Researcher: The target is endoribonuclease YbeY from a Rhodospirillaceae bacterium: MSTKVETFVQIKDSRWLTALPGVEGLCQQAAAAAWHATLSEEDTYEATIVLADDNFIAQLNHDFRQQNKPTNVLSFPTDEAARLVPEGVKETPSLGDVVIAFETTQSEAPDDLADHLGHLVVHGCLHLLGYDHEADGEAANMETLEIKILAGLGITDPYLEITNN

The starting minibinder is: SDEEVERLIDDIIAEAEQRAKRPSRARGRIIRLLNFFREVKGKSAEEQREILLENLEEFIEQFKEQPVIRAGLKLLLKELRQ

The predicted pose of the binder on its target:
Amino acid sequence: MSTKVETFVQIKDSRWLTALPGVEGLCQQAAAAAWHATLSEEDTYEATIVLADDNFIAQLNHDFRQQNKPTNVLSFPTDEAARLVPEGVKETPSLGDVVIAFETTQSEAPDDLADHLGHLVVHGCLHLLGYDHEADGEAANMETLEIKILAGLGITDPYLEITNN
Amino acid sequence: SDEEVERLIDDIIAEAEQRAKRPSRARGRIIRLLNFFREVKGKSAEEQREILLENLEEFIEQFKEQPVIRAGLKLLLKELRQ
Repeated sequence: MSTKVETFVQIKDSRWLTALPGVEGLCQQAAAAAWHATLSEEDTYEATIVLADDNFIAQLNHDFRQQNKPTNVLSFPTDEAARLVPEGVKETPSLGDVVIAFETTQSEAPDDLADHLGHLVVHGCLHLLGYDHEADGEAANMETLEIKILAGLGITDPYLEITNN
Repeated sequence: SDEEVERLIDDIIAEAEQRAKRPSRARGRIIRLLNFFREVKGKSAEEQREILLENLEEFIEQFKEQPVIRAGLKLLLKELRQ
């Protein structure tokens, strides 16, 4: 049994489907790996992966004016108060949204779009859970966790340099 | 174009439908947005443009804390103003 986080995938740009016919399953598998590594099996949440384009994510960047996150992916955690579902309420709280831009993601990994998307999904999911890579110590902790999660998915360490010289 | 406007309306409806299922302080506003867009979808392109241009800035202001919804609204407004 996987974790109790229901991951929704919204495809706002059909090019995601053309390039990766199994993209919904890929996002759900990557997100599930992130949830499994970080949440207890008793936790019940939902989350959304929004597969968009550069124009959509640029609108989000303009609105939030944060420059500490990659432009290919942005994470919007739900208000912490919304995570505190009152006792007796049957509704599932949301962790928030991960938004990923097609063109930038494709250009960054023209030969390995699926693996790169898997990385961005894991990365975005960790941000929803409060991990941060802006401070040196926090970055090392988050990247170490990402590498571990991605290894379980069969995805090569994204922080390795292709050439050392 | 009228086709891109209709696509953006559909995207906003789908987004709002999913989010209306979630517990949040914004749920009431999301349901009002959803009902508004469902009504707009049933109108002619000329009526859609008129109604949307009159109302979108107010919705954008109401959704400052819901970035994905707000971005969709702003993209629709940009498309209408071309």

Modeller: All structures, and all gains or losses in binding, are computed estimates rather than measurements.

Researcher: The first round is V68A/G72L. On binder helix 4, V68 rests against target F56 and D97, while G72 grazes F56. Does the variant lose predicted affinity?

Modeller: Yes, and no reliable pose emerges. Alanine may leave a gap, or leucine may crowd F56.

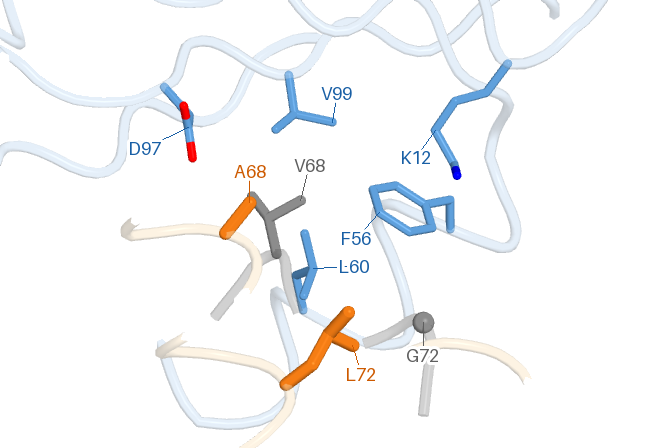
V68A/G72L near target F56 and D97, with old side chains gray, new ones orange and target residues blue. Each close-up shows one of several predicted models, with close polar atoms joined by dashes; the text goes by what most predictions agree on, which may be fewer bonds.

Researcher: Does D11N/P67Q compromise modelled recognition? Binder D11 brushes target K12, and P67 sits against target F64 and F76.

Modeller: Yes, and the pose becomes uncertain. Polar glutamine may suit those aromatic rings less than proline does.

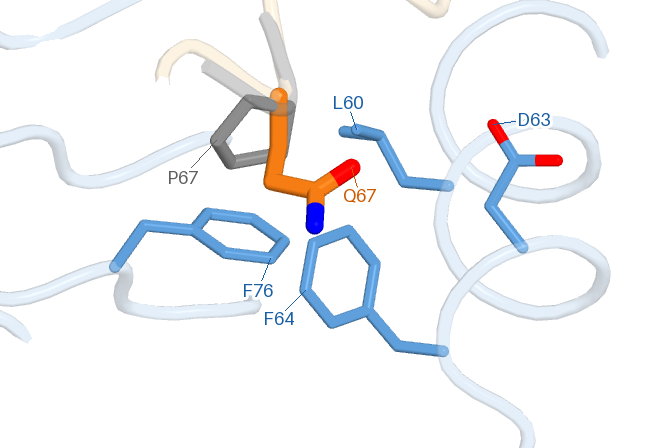
P67Q near target F64 and F76.

Researcher: Which way does predicted affinity move with R7Q/R22L? Binder R7 has no lasting contact; loop residue R22 hydrogen-bonds to target T48.

Modeller: Downward, with no dependable pose. Leucine's side chain cannot hydrogen-bond, which may contribute.

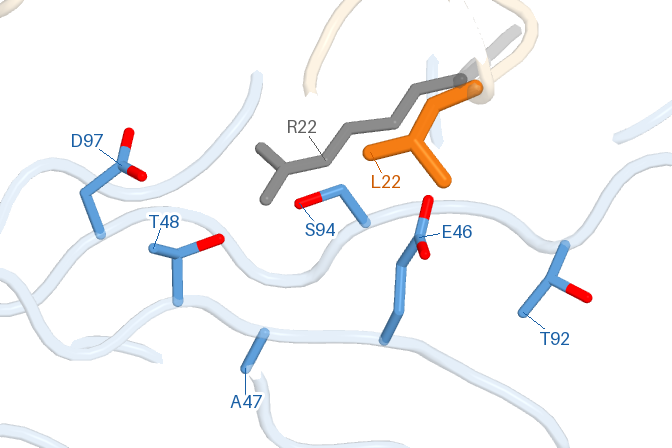
R22L near target E46 and T48.

Researcher: Is R19H/K74N predicted to bind worse than the incumbent? Binder R19 forms a salt bridge with target D97; K74 forms one with D63 and leans on Q59.

Modeller: Yes, worse, and its placement is unclear. Shorter, largely neutral side chains probably cannot maintain those bridges.

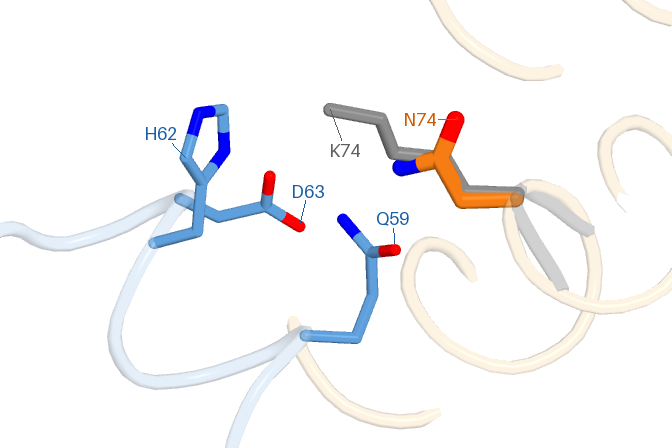
K74N near target Q59 and D63.

Researcher: D11E/P67S revisits the binder positions beside target K12 and the F64/F76 pair. Is stronger binding predicted?

Modeller: No, it appears weaker, without a settled pose. Both polar replacements for P67 fare poorly, suggesting a nonpolar preference, though each comes with a change at 11.

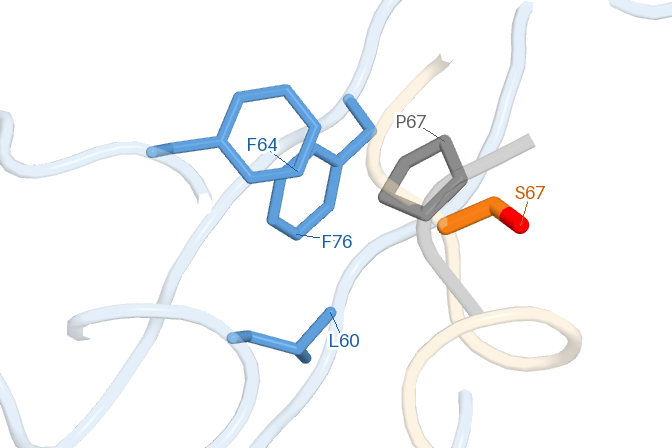
P67S near target F64 and F76.

Researcher: R19E/K74R alters the binder's salt-bridge partners for target D97 and D63. Does it lose predicted affinity?

Modeller: Yes, and no convincing pose appears. Arginine keeps the charge at 74, so repulsion between E19 and D97 is the likelier cause. The starting design remains the incumbent.

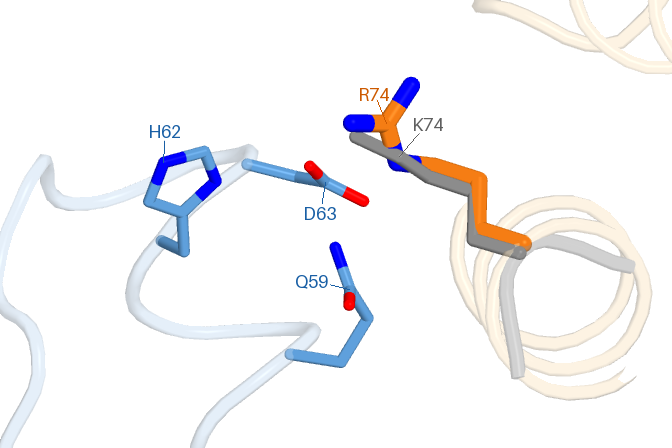
K74R near target Q59 and D63.

Researcher: Does D11S/P23L compromise modelled recognition? Binder D11 skims target K12, and loop residue P23 lies against target E91.

Modeller: No, it improves greatly, and this becomes the incumbent. S11 hydrogen-bonds to K12, while L23 packs against target K90 and makes a backbone-to-backbone hydrogen bond with T92. Removing proline frees a backbone NH and may let the loop settle, but either change could drive the gain.

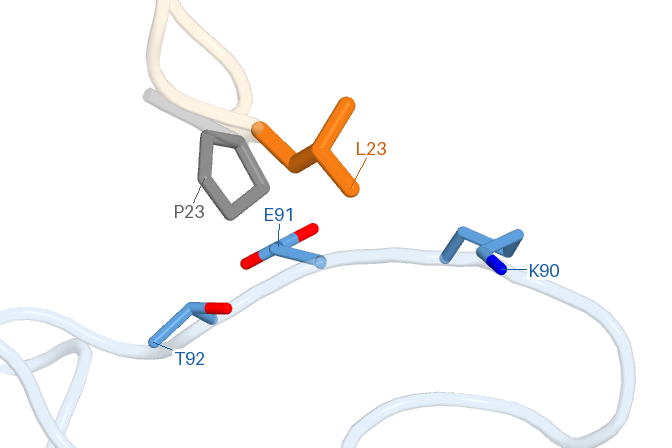
P23L near target K90, E91 and T92.

Researcher: Where does predicted affinity go with S11I/R25E? Binder S11 bonds to target K12, and R25 lies against target R83, another positive residue.

Modeller: Sharply downward, with no reliable pose. Glutamate looks attractive beside R83, but target E91 is also nearby and may repel it. Isoleucine also gives up serine's hydroxyl.

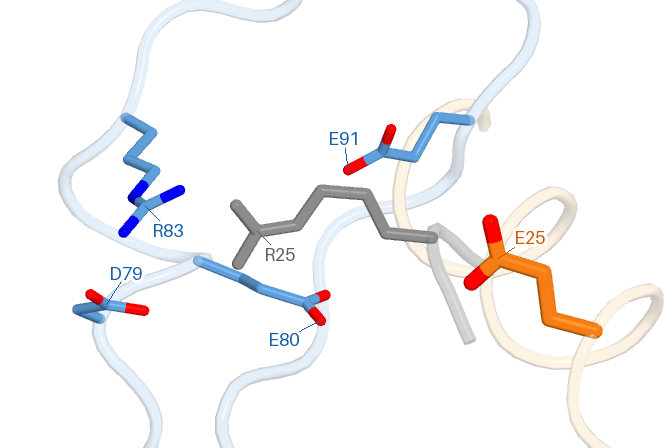
R25E near target R83 and E91.

Researcher: Is A14I/L23F expected to bind worse than the incumbent? Binder A14 has no steady contact; L23 engages target K90 and T92.

Modeller: Yes, worse. I14 stays out of contact, and F23 moves onto target S94, losing both leucine's partners. Binder Q18, R22 and S24 gain polar links to target Q10, E46 and E91 respectively, but these apparently do not compensate.

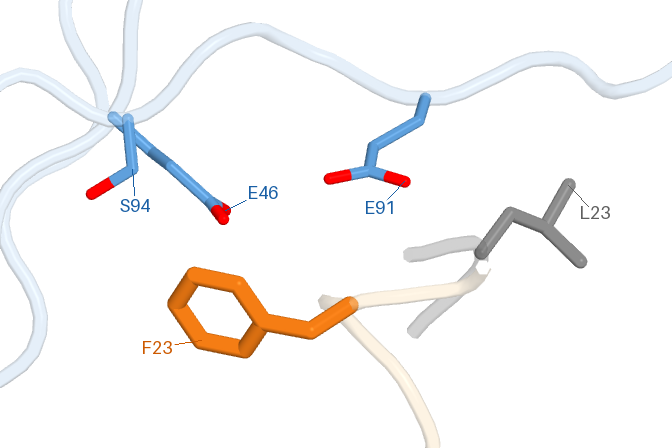
L23F near target E91 and S94.

Researcher: Is L23I/V68P predicted to bind more strongly? Binder L23 holds target K90 and T92, while V68 now touches V50, F56 and D97.

Modeller: No, far more weakly, and the pose is unresolved. Proline could disturb helix 4, and isoleucine's branching near the backbone could strain the loop.

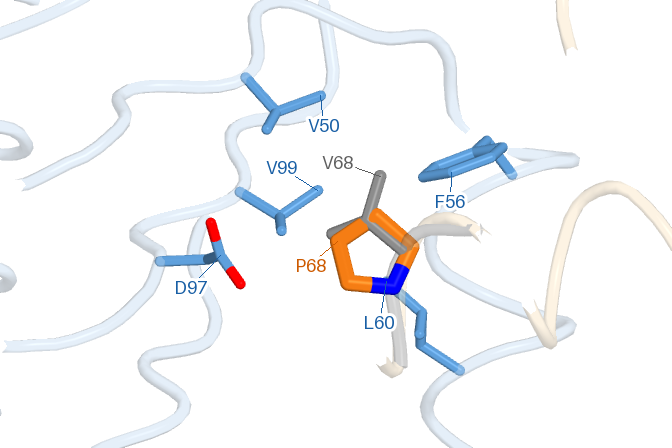
V68P near target V50, F56 and D97.

Researcher: Does E15M/L75E lose predicted affinity? Binder E15 hydrogen-bonds to target Q10 and pairs with K12; L75 covers target F56 and Q59.

Modeller: Yes, a great deal, leaving no trustworthy pose. Methionine cannot keep the salt bridge, and glutamate puts charge beside an aromatic ring; either could be costly.

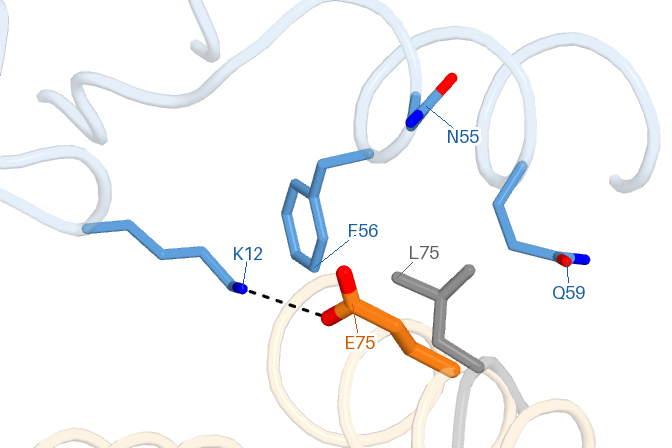
L75E near target F56 and Q59.

Researcher: E50R/F59Y changes binder helix 3, where neither residue steadily touches the target. Is modelled recognition compromised?

Modeller: No, it improves, and both changes carry forward. Neither new residue engages the target, so contacts do not explain the gain.

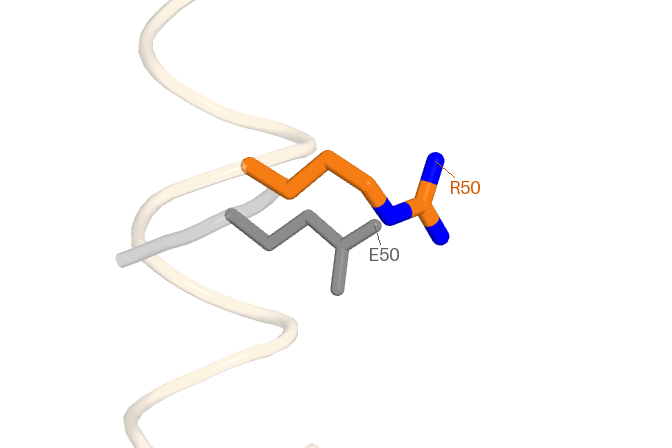
E50R, with no target residue close enough to draw.

Researcher: Which direction does predicted affinity take with S24G/A26S? Binder S24 only grazes target E91, and A26 has no regular contact.

Modeller: Steeply downward. G24 still grazes E91 and S26 stays clear, but hydrogen bonds vanish from binder R22 to target Q10 and from L23 to T92. Glycine may loosen the loop.

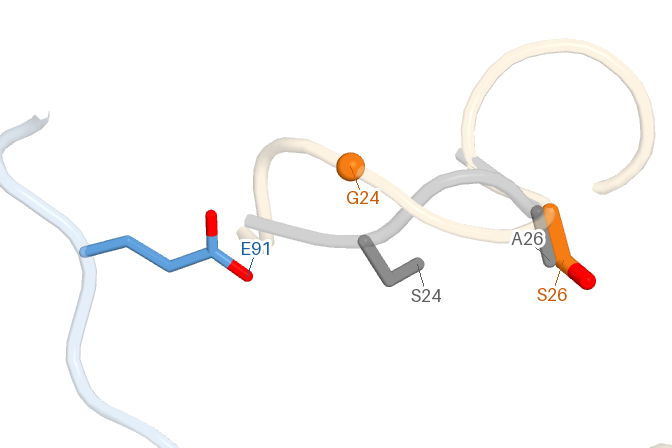
S24G/A26S near target E91.

Researcher: Is S24G/Q66L predicted to be worse than the incumbent? Binder S24 skims target E91; Q66 has no steady partner.

Modeller: Yes, much worse. G24 keeps that light touch and L66 gains none. Binder E15 and R22 lose hydrogen bonds to target Q10, though E15 now packs there, and R25 approaches the like-charged target R83. Glycine is the shared suspect in these two rounds, although it is never tested alone.

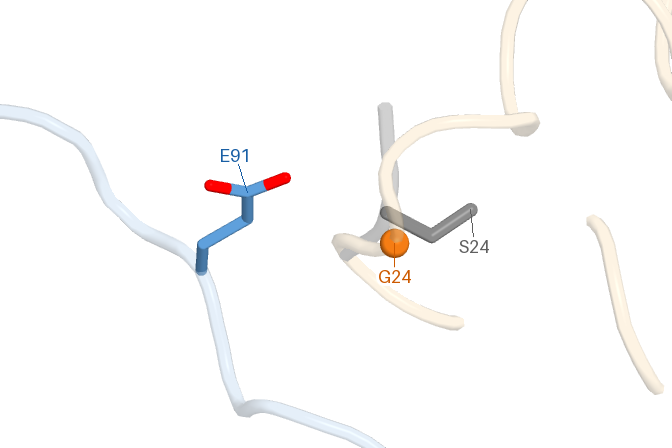
S24G near target E91.

Researcher: Is stronger binding predicted for Q18M/I30Y? Binder Q18 brushes target Q10, and I30 makes no lasting contact.

Modeller: Yes, it appears stronger and becomes the incumbent. M18 packs across target F8 and Q10, plausibly because its flexible, nonpolar chain suits that strand; Y30 stays out of contact but could help indirectly. Binder R25 settles against target R83. E15 and R22 lose their Q10 hydrogen bonds here too, so those seem dispensable.

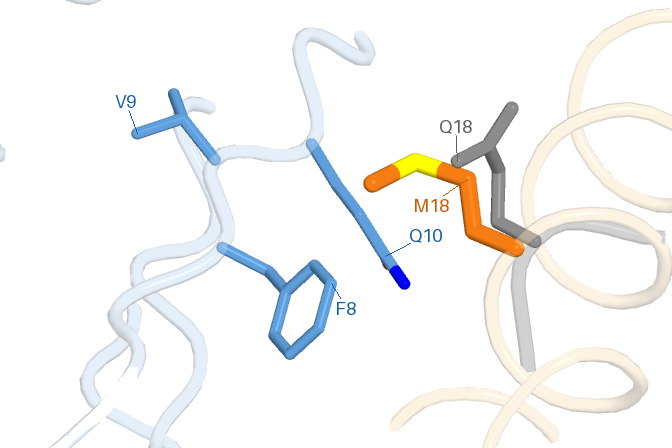
Q18M near target F8 and Q10.

Researcher: Does L23P/L75E lose predicted affinity? Binder L23 meets target K90 and T92, and L75 meets F56 and Q59.

Modeller: Yes, heavily, with no credible pose. Restoring proline may undo the T92 backbone bond, but L75E now features in two large losses and could be responsible.

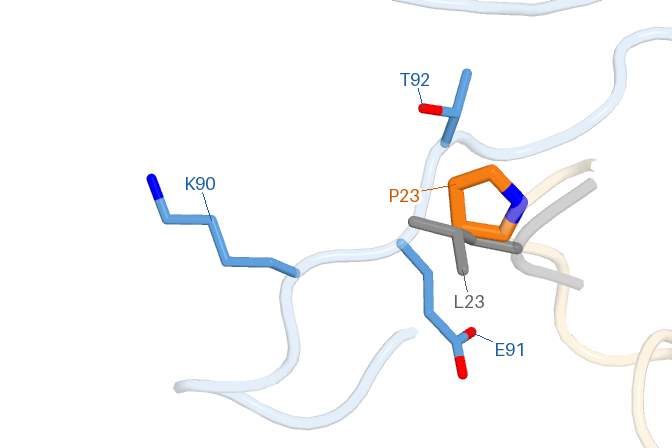
L23P near target K90, E91 and T92.

Researcher: Does R25D/A71Q compromise modelled recognition? Binder R25 lies against target R83 and now forms a salt bridge with E91; A71 nestles among target F56, Q59 and L60.

Modeller: Yes, severely, and the pose is uncertain. Aspartate may repel E91, while glutamine is probably too bulky for alanine's niche.

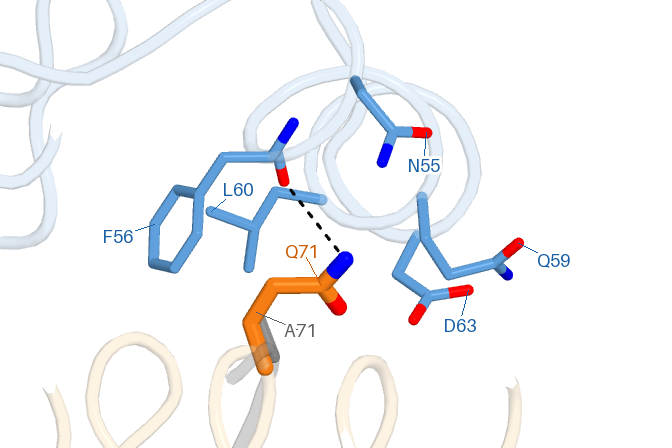
A71Q near target F56, Q59 and L60.

Researcher: Which design is best overall?

Modeller: The incumbent, carrying D11S/Q18M/P23L/I30Y/E50R/F59Y. It has a confidently modelled interface and is predicted to bind far better than the start: SDEEVERLIDSIIAEAEMRAKRLSRARGRYIRLLNFFREVKGKSAEEQRRILLENLEEYIEQFKEQPVIRAGLKLLLKELRQ

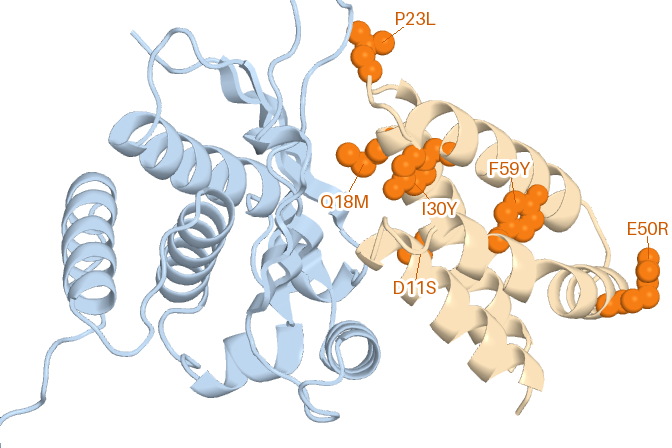
The final complex, with the target pale blue, the binder pale orange and side chains differing from the start as orange spheres.

Researcher: What does this target want from a binder?

Modeller: With the caveat that changes always come in pairs, the predictions favor nonpolar side chains on binder helix 4: P67 against target F64 and F76, and V68, a small A71 and L75 around target F56. Positive residues flank this patch, with binder R19 meeting target D97, and R70 and K74 meeting D63.

On helix 1, they favor a small hydrogen-bonding S11 and acidic E15 for target K12, and a nonpolar M18 over target F8. In the binder's loop, they favor R22 reaching target T48, L23 against K90 with its backbone bonded to T92, and R25 paired with E91.

They argue against acidic residues at binder positions 19, 25 and 75, polar replacements at 67, bulk at 71, proline at 23 or 68, and glycine at 24.